The target is a DUF4476 domain-containing protein.

Target sequence: MKKFSILILLMLCPLASFAKGPNCYSWPMNMTLAWMKNENIVDIRKLDESKTKITQLVSEEIKKGVYTQIYNFVFYDTHGNSYQVITKSQASYEECSISDVNKYLISKSQVH

Starting nanobody, numbered sequentially along the chain: EVQLVESGGGVVQPGGSLRLSCAASGFTSRFSQRYWYRQAAGIERELIASIDGLGSANYVDSVKGRFTISRDNSENTMYLQMNSLRAEDTGLYYCAKPDPLSLPPFASSAREGLVWGQGTLVTVSS

In silico complex, binder last:
């Protein structure tokens, strides 16, 4: 019985990801919030930041110590509207802001 | 608008301990980075510790092992536990967080657009 379980666990170990990279979600999030403010997409003061959803979709090392990271952000306001933005940026463990942040508004919807 | 208020500074002997607090009000986020900076007389403010919304902390070498940053999102408060204090630790201690309302459109650094507290003085002397 134990040997059978060990073999299953060993098959699952290779699925552990090397795509960790630095924890740099704050830079693209803040640039996105500033961008939405400046483009009049939403009054960011009315967002409920406690509901913000952050998903790292990609973290890929493109050269030694430098990662391309793609985030999915979903922001919510207090009126049931949501704003989904995908970001692309580059980061290292020493610096989260080594590139500009590309921002793509994917959807703007109201929850009923 | 975001407001930050530090507290817990004081006079302490070398080897002593202090715990600083930073209460935030206004536009806040559980995911936003929070920072502690310090400023000795005649020197620019230096970053000494940071913590992200997931609780991951970073420290400069001069405080590693002596200082611990933590946060309590339910109270919107951040802390700096300072142990084994030295005379070199004397200075004004500031908390900071980013504010997208203050962030310029062409910002090039993750630390631009910071909102600052007023500072709390820490004096380490015998």
């Amino acid at each position: 019985m134990k040997k059978f379980s060990i073999l299953i666990l060993l098959m699952l170990c290779p699925l552990a990801s090397f795509a960790k990279g630095p924890n740099c979600y704050s830079w693209p999030m803040n640039m996105t919030l500033a961008w939405m403010k400046n483009e009049n997409i939403v009054d960011i003061r009315k967002l409920d930041e406690s509901k913000t959803k952050i998903t790292q979709l990609v973290s890929e090392e493109i050269k030694k110590g430098v990662y391309t990271q793609i985030y999915n952000f979903v922001f919510y306001d207090t009126h049931g509207n949501s704003y989904q933005v995908i970001t692309k940026s580059q980061a290292s463990y020493e610096e989260c802001s080594i590139s500009d942040v590309n921002k793509y508004l994917i959807s703007k919807s109201q929850v009923h | 608008e975001v407001q930050l208020v530090e507290s817990g500074g004081g006079v302490v002997q070398p080897g002593g301990s202090l715990r600083l607090s930073c209460a935030a009000s206004g536009f806040t986020s559980r995911f936003s980075q929070r920072y502690w900076y310090r400023q000795a007389a005649g020197i620019e403010r230096e970053l000494i510790a940071s913590i992200d919304g997931l609780g991951s902390a970073n420290y400069v070498d001069s405080v590693k092992g002596r200082f611990t940053i933590s946060r309590d999102n339910s109270e919107n408060t951040m802390y700096l536990q300072m142990n084994s204090l030295r005379a070199e630790d004397t200075g004004l201690y500031y908390c900071a967080k980013p504010d997208p309302l203050s962030l310029p459109p062409f910002a090039s650094s993750a630390r631009e657009g910071l909102v600052w507290g007023q500072g709390t003085l820490v004096t380490v002397s015998s």

All structures and binding effects here are computed by a model rather than measured.

## Candidate 1

Together, P98N, L101S and A110I are predicted to leave the binder holding the target less tightly. In the starting binder's CDR3, Pro98 rests on target Asn30, Leu101 on target Ile44 and Arg45, and Ala110 on target Trp27. The candidate cannot be placed reliably, so contacts do not show which edit is responsible. The starting nanobody remains the working design.

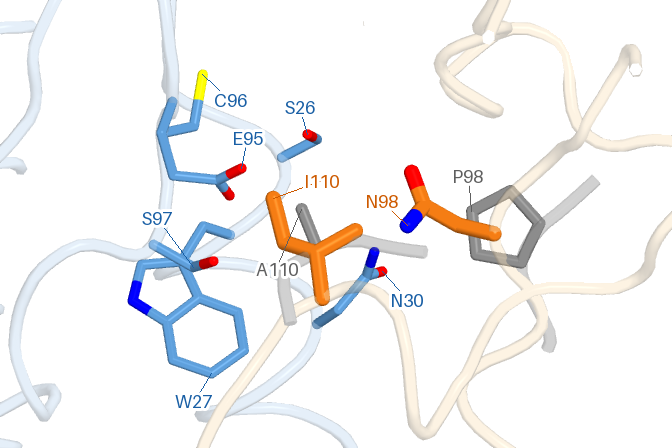
A110I and P98N near target Trp27, Asn30 and Ser97, with old side chains gray, new ones orange and target residues blue. Only one of the repeated predictions is pictured each time, with dashes for its possible hydrogen bonds; the text follows the consensus of the predictions, so the two can differ.

## Candidate 2

Where F31L and Q33D are made in CDR1, predicted affinity climbs. Leucine keeps the backbone hydrogen bond to target Tyr25 and the packing on Met29 and Thr52, but gives up the ring's packing on Tyr25 and Ile54. Aspartate hydrogen-bonds to target Ser26, which glutamine only lay against, and binder Ser32 gains a bond to target Asn30. The polar gains plausibly outweigh the lost packing. Both edits enter the working design.

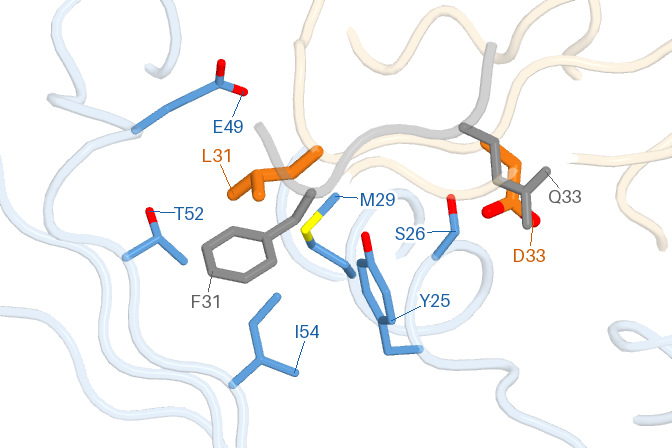
F31L and Q33D with target Tyr25, Ser26, Met29, Thr52 and Ile54.

## Candidate 3

The P100I and A110P variant keeps about the same modelled affinity. Isoleucine adds packing on target Ala34 but loses the backbone hydrogen bond to target Lys37. Proline, which has no amide hydrogen, touches target Ser97 without alanine's backbone bond. Gains and losses appear to cancel, and neither edit is kept.

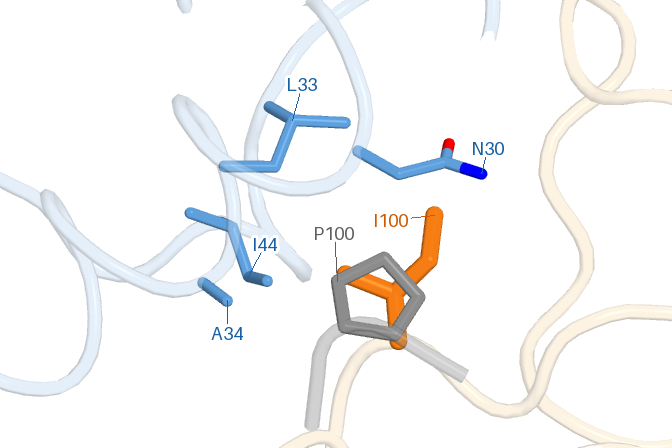
P100I beside target Asn30, Leu33, Ala34 and Ile44.

## Candidate 4

The S29R and L103V form is computed to perform on a par with the working design. Arginine trades serine's hydrogen bond to target Glu49 for one to target Asn30. The shorter valine still meets target Ala34 and makes a backbone bond to target Lys37, but no longer reaches Met31. Binder Ser32 and Ala110 lose their hydrogen bonds. The exchange seems even, and the working design stands.

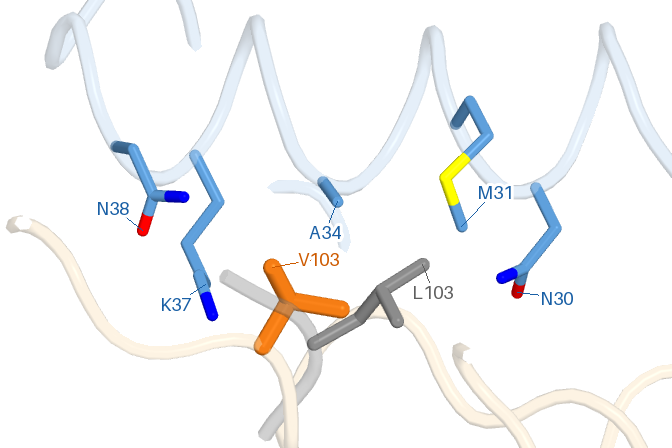
L103V with target Met31, Ala34 and Lys37.

## Candidate 5

For D33N with P104G, the prediction is essentially no change from the working design. Asparagine retains the packing and backbone bond to target Ser26 but loses the side-chain bond, which suggests that this bond is dispensable here. Glycine only grazes target Asn38, from a position that had no lasting contact. Neither edit is adopted.

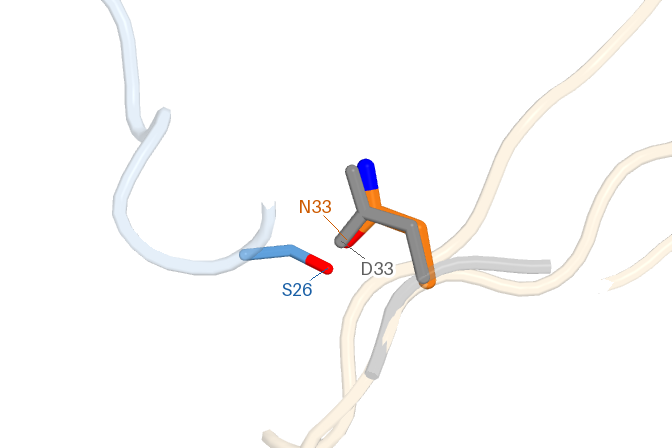
D33N beside target Ser26.

## Candidate 6

Given S56R and L103H, the variant is expected to fall short of the working design in binding. Arginine settles against target Asn23, and histidine covers target Met31 and Ala34 as leucine does, while binder Ala110 loses its backbone bond to target Ser97. A polar ring may suit this nonpolar patch of helix poorly, though its effect is not isolated. Both edits are dropped.

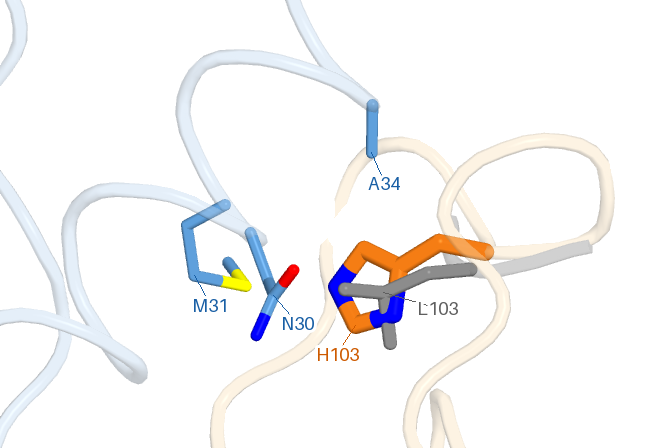
L103H against target Asn30, Met31 and Ala34.

## Candidate 7

L31K with D33H is predicted to leave the binder attached far less tightly. No dependable pose emerges, so only the old contacts offer clues. A charged side chain replaces the leucine lying on target Met29 and Thr52, and a bulkier ring replaces the aspartate bonded to target Ser26. Either could disturb CDR1, and neither is kept.

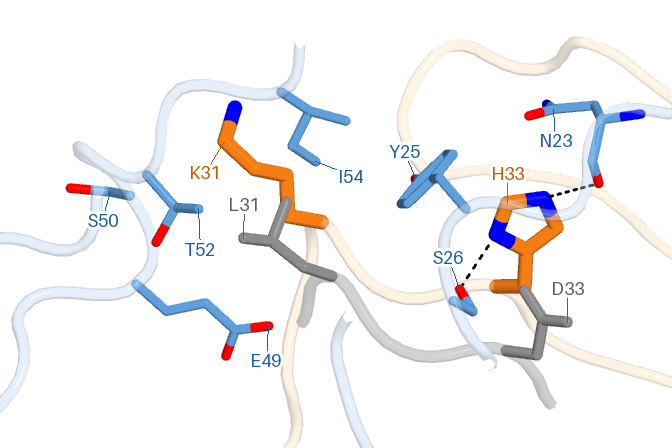
L31K and D33H near target Tyr25, Ser26, Glu49 and Thr52.

## Candidate 8

Where D33G, A107S and A110P are made, computed affinity falls steeply. Glycine retains only the backbone bond to target Ser26, serine loses alanine's faint contacts with target Trp27, Met31 and Asp100, and proline again forfeits the bond to target Ser97. The binder also shifts on the target. Since A110P is tolerated in candidate 3, the missing side chain at binder position 33 is a reasonable but unproven suspect. All three edits are discarded.

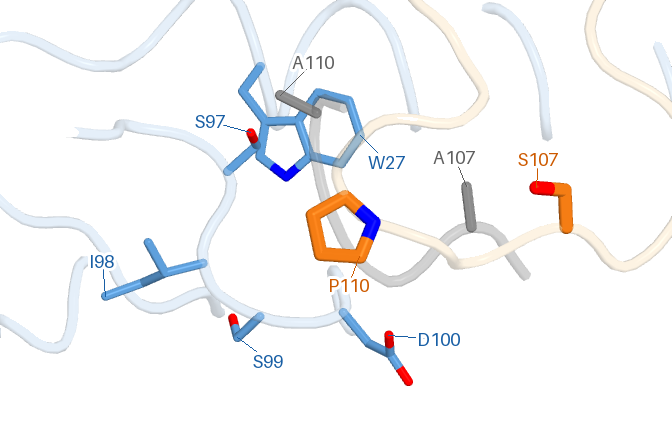
A110P and A107S near target Trp27, Ser97 and Asp100, with the old binder overlaid on the new pose.

## Candidate 9

The S29D and S102A variant roughly keeps its predicted affinity. Aspartate replaces a hydrogen bond to target Glu49 with a nearby like charge, while alanine skims target Lys37 as serine does. New packing by binder Leu31 and Pro100 may offset any repulsion. The working design is unchanged.

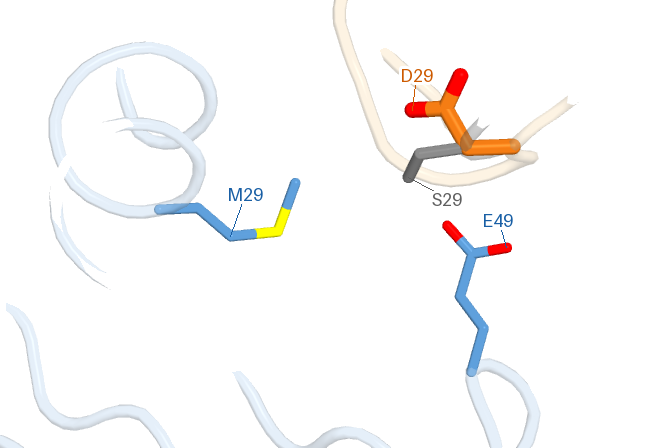
S29D beside target Met29 and Glu49.

## Candidate 10

Against the target, the S56N, P100I and P105S form is modelled as performing better than the working design. Binder Pro105 only brushes the target, whereas serine packs against target Trp35, hydrogen-bonds to target Asn38 and makes a backbone bond to target Lys103. Nearby, binder Leu103 gains backbone bonds to target Lys37 and Asn38.

The other two edited positions keep their contacts. A more flexible, hydrogen-bonding residue at 105 is therefore the likeliest contributor, although it is not tested alone. All three edits are carried forward.

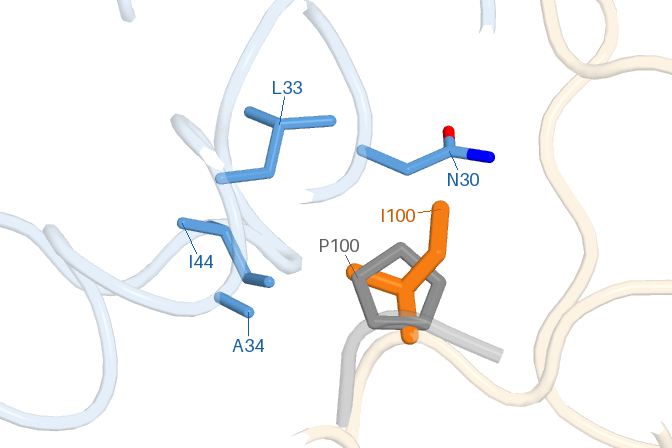
P100I among target Asn30, Leu33, Ala34 and Ile44.

## Candidate 11

For S32L with A107K, computed binding is a regression from the working design. Leucine exchanges a hydrogen bond to target Asn30 for packing on target Ser26, Met29 and Asn30. Lysine leaves alanine's place on target Trp27 and Met31 to lie along Ser99 and Asp100. Binder Asp33, Phe106 and Ala110 all lose contacts, so the larger side chains may crowd their neighbours. Neither edit is retained.

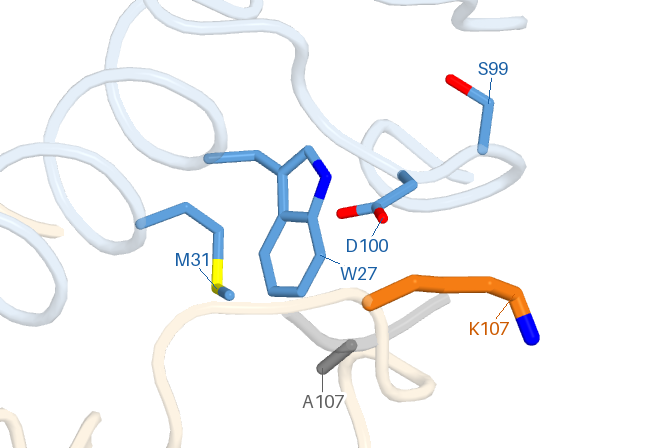
A107K with target Trp27, Met31, Ser99 and Asp100.

## Candidate 12

Given L54P and L101I, the variant is expected to bind less well than the working design. Proline still meets target Tyr25. Isoleucine keeps the contacts with target Lys37 and Ile44 but loses leucine's reach to Arg45. That loss, or proline's constraint on the CDR2 backbone, may explain the result. Both edits are set aside.

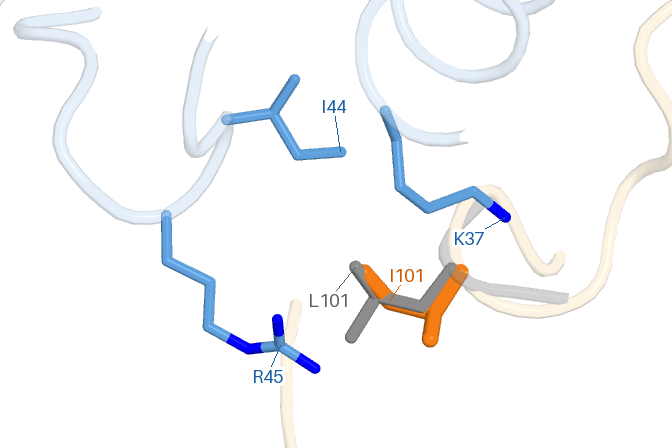
L101I beside target Lys37, Ile44 and Arg45.

## Candidate 13

A57T with S108R is predicted to leave binding about as tight as before. Binder position 57 makes no sustained contact in either form. Arginine, like serine, only skirts the target loop from Ser97 to Asp100 and forms no salt bridge with that aspartate. The working design stays as it is.

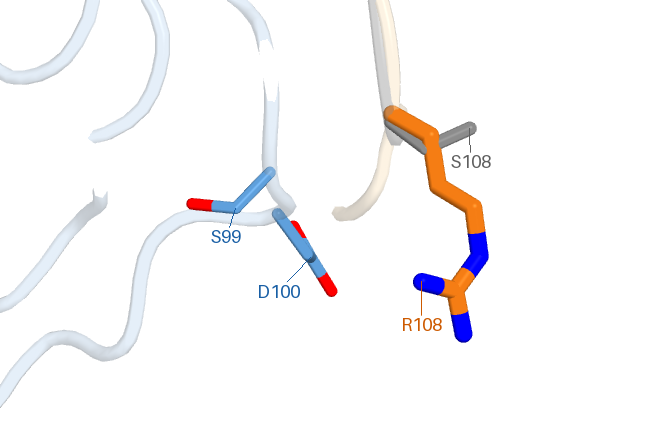
S108R near target Ser99 and Asp100.

## Candidate 14

Where P98L and S102R are made, modelled affinity rises. Leucine packs against target Asn30, which proline now scarcely reaches, while arginine stays at the fringe of target Lys37. Binder Asp33 gains a hydrogen bond to target Asn30, and framework residues Leu47 and Val60 meet target Glu95 and Glu94, respectively.

Binder Phe27, Arg30 and Leu31 each lose a contact, so the benefit may come from redistributing the interface toward the framework as well as from local packing. Both edits join the working design.

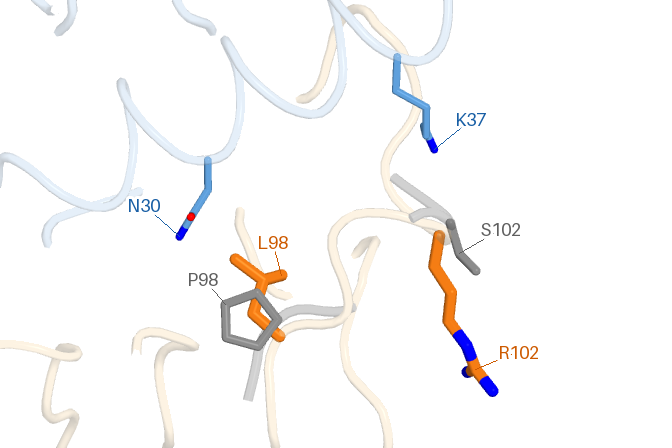
P98L and S102R with target Asn30 and Lys37.

## Candidate 15

The L54W, L98E and L101D variant loses predicted affinity. The new contacts look attractive: tryptophan extends to target Ile54, glutamate hydrogen-bonds to target Asn30, and aspartate forms a salt bridge with target Arg45. However, binder Asp33 loses its hydrogen bonds to target Ser26 and Asn30. Glutamate may compete with it, and stripping water from new carboxylates may cost more than their bonds return. None of the edits is kept.

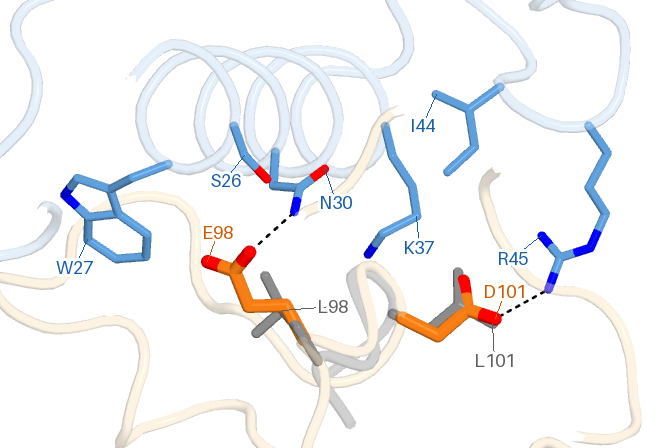
L98E and L101D with target Trp27, Asn30, Lys37 and Arg45.

## Candidate 16

The S29K and N58L form is computed to outperform the working design. Binder Asn58 hovers near a target loop, whereas leucine packs along that loop's Tyr93, Glu94, Glu95 and Cys96. Even acidic residues offer methylene groups to a nonpolar partner. This packing plausibly outweighs the loss of serine's hydrogen bond to target Glu49 and of the backbone bonds from binder Ile100 and Leu101 to target Lys37. Both edits are carried forward.

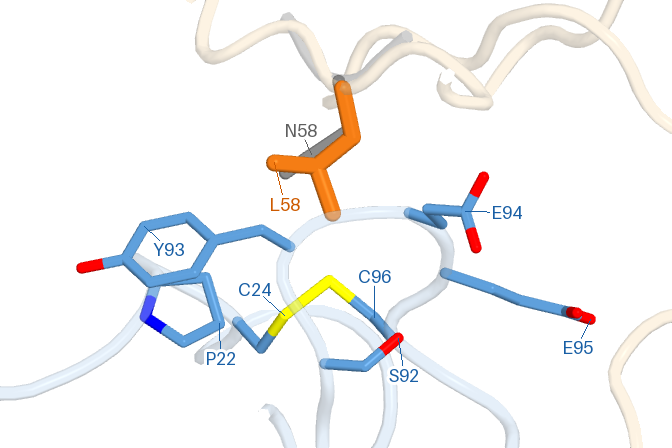
N58L beside target Tyr93, Glu94, Glu95 and Cys96.

## Candidate 17

For D52L with F106I, predicted binding shows no real change from the working design. Leucine keeps the contact with target Tyr25 and adds Ser26, and CDR2 gains backbone bonds to Tyr25. Isoleucine remains as peripheral as phenylalanine. Packing lost by binder Asn56 and Ser108 may cancel the gains, and neither edit is adopted.

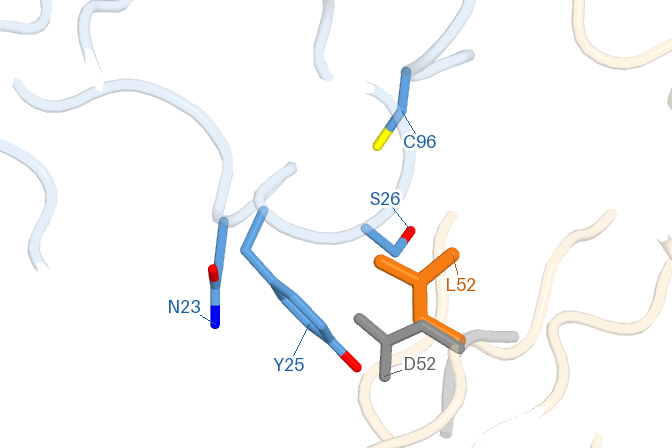
D52L with target Asn23, Tyr25 and Ser26.

## Candidate 18

Given L31F and L103W, the variant is expected to fall behind the working design. Phenylalanine lands on target Leu33, not on its original partners, and tryptophan reproduces leucine's contacts with target Trp27, Met31, Ala34 and Asn38. Binder Ser105 loses its hydrogen bond to target Asn38, which hints that the large ring displaces neighbouring CDR3 residues. Both edits are dropped.

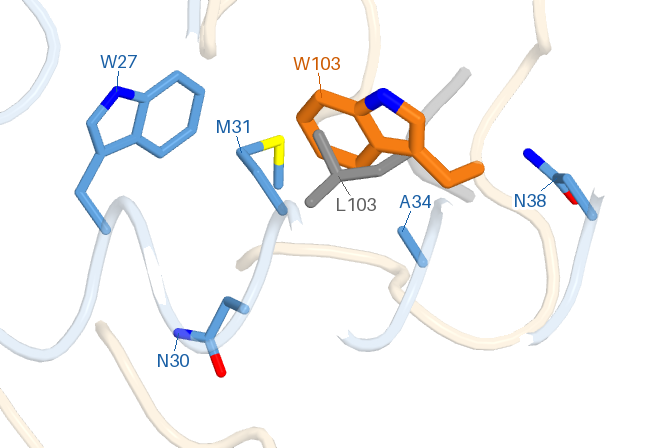
L103W against target Trp27, Met31, Ala34 and Asn38.

## Candidate 19

N56H with A110M is predicted to leave the binder bound less tightly. Histidine adds a hydrogen bond to target Asn23 and packing on target Tyr25. Methionine still touches target Trp27 but loses alanine's backbone bond to target Ser97, and binder Ser108 comes away from target Asp100. That bond is lost without penalty in candidates 3 and 4, so added bulk may matter more, though the contacts do not settle it. Neither edit is kept.

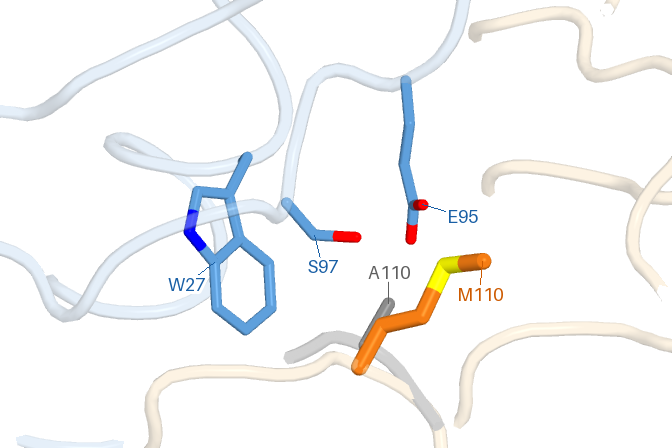
A110M beside target Trp27, Glu95 and Ser97.

## The resulting design

Candidate 16 is the best overall, with a confidently modelled interface and far better predicted binding than the start. It carries S29K, F31L, Q33D, S56N, N58L, P98L, P100I, S102R and P105S.

Final sequence: EVQLVESGGGVVQPGGSLRLSCAASGFTKRLSDRYWYRQAAGIERELIASIDGLGNALYVDSVKGRFTISRDNSENTMYLQMNSLRAEDTGLYYCAKLDILRLPSFASSAREGLVWGQGTLVTVSS

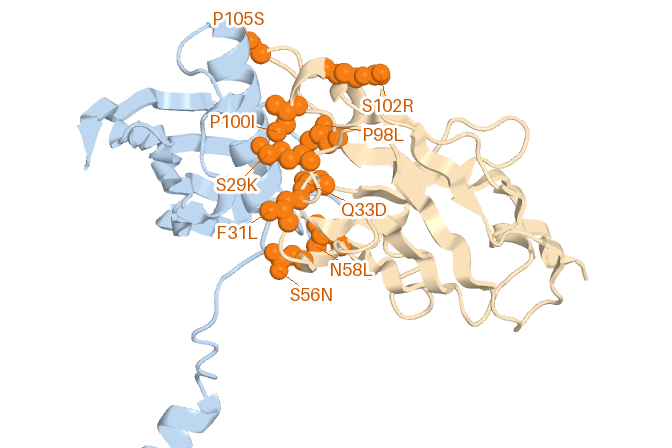
The final complex, with the target pale blue, the binder pale orange and side chains that differ from the start as orange spheres.

Because every candidate combines edits, preferences at single positions remain inferences. Along the target's helical surface from Trp27 to Lys37, the predictions favor medium aliphatic side chains, as in binder Leu98, Ile100, Leu101 and Leu103. They favor short polar residues at either end: binder Asp33 bonds to target Ser26 and Asn30, and binder Ser105 to target Asn38 and Glu39. The target loop from Tyr93 to Cys96 takes nonpolar packing from binder Leu58, supported by Leu47 and Val60, while small alanines at binder positions 107 and 110 fit against target Met31 and Trp27.

Binder positions 29, 102 and 108 tolerate varied side chains. The predictions argue against combinations that put glycine or histidine at 33, aromatic rings at 103, acids at 98 and 101, or long side chains at 107 and 110. They favor extending the interface while keeping the hydrogen bonds of binder Asp33 and Ser105 in place.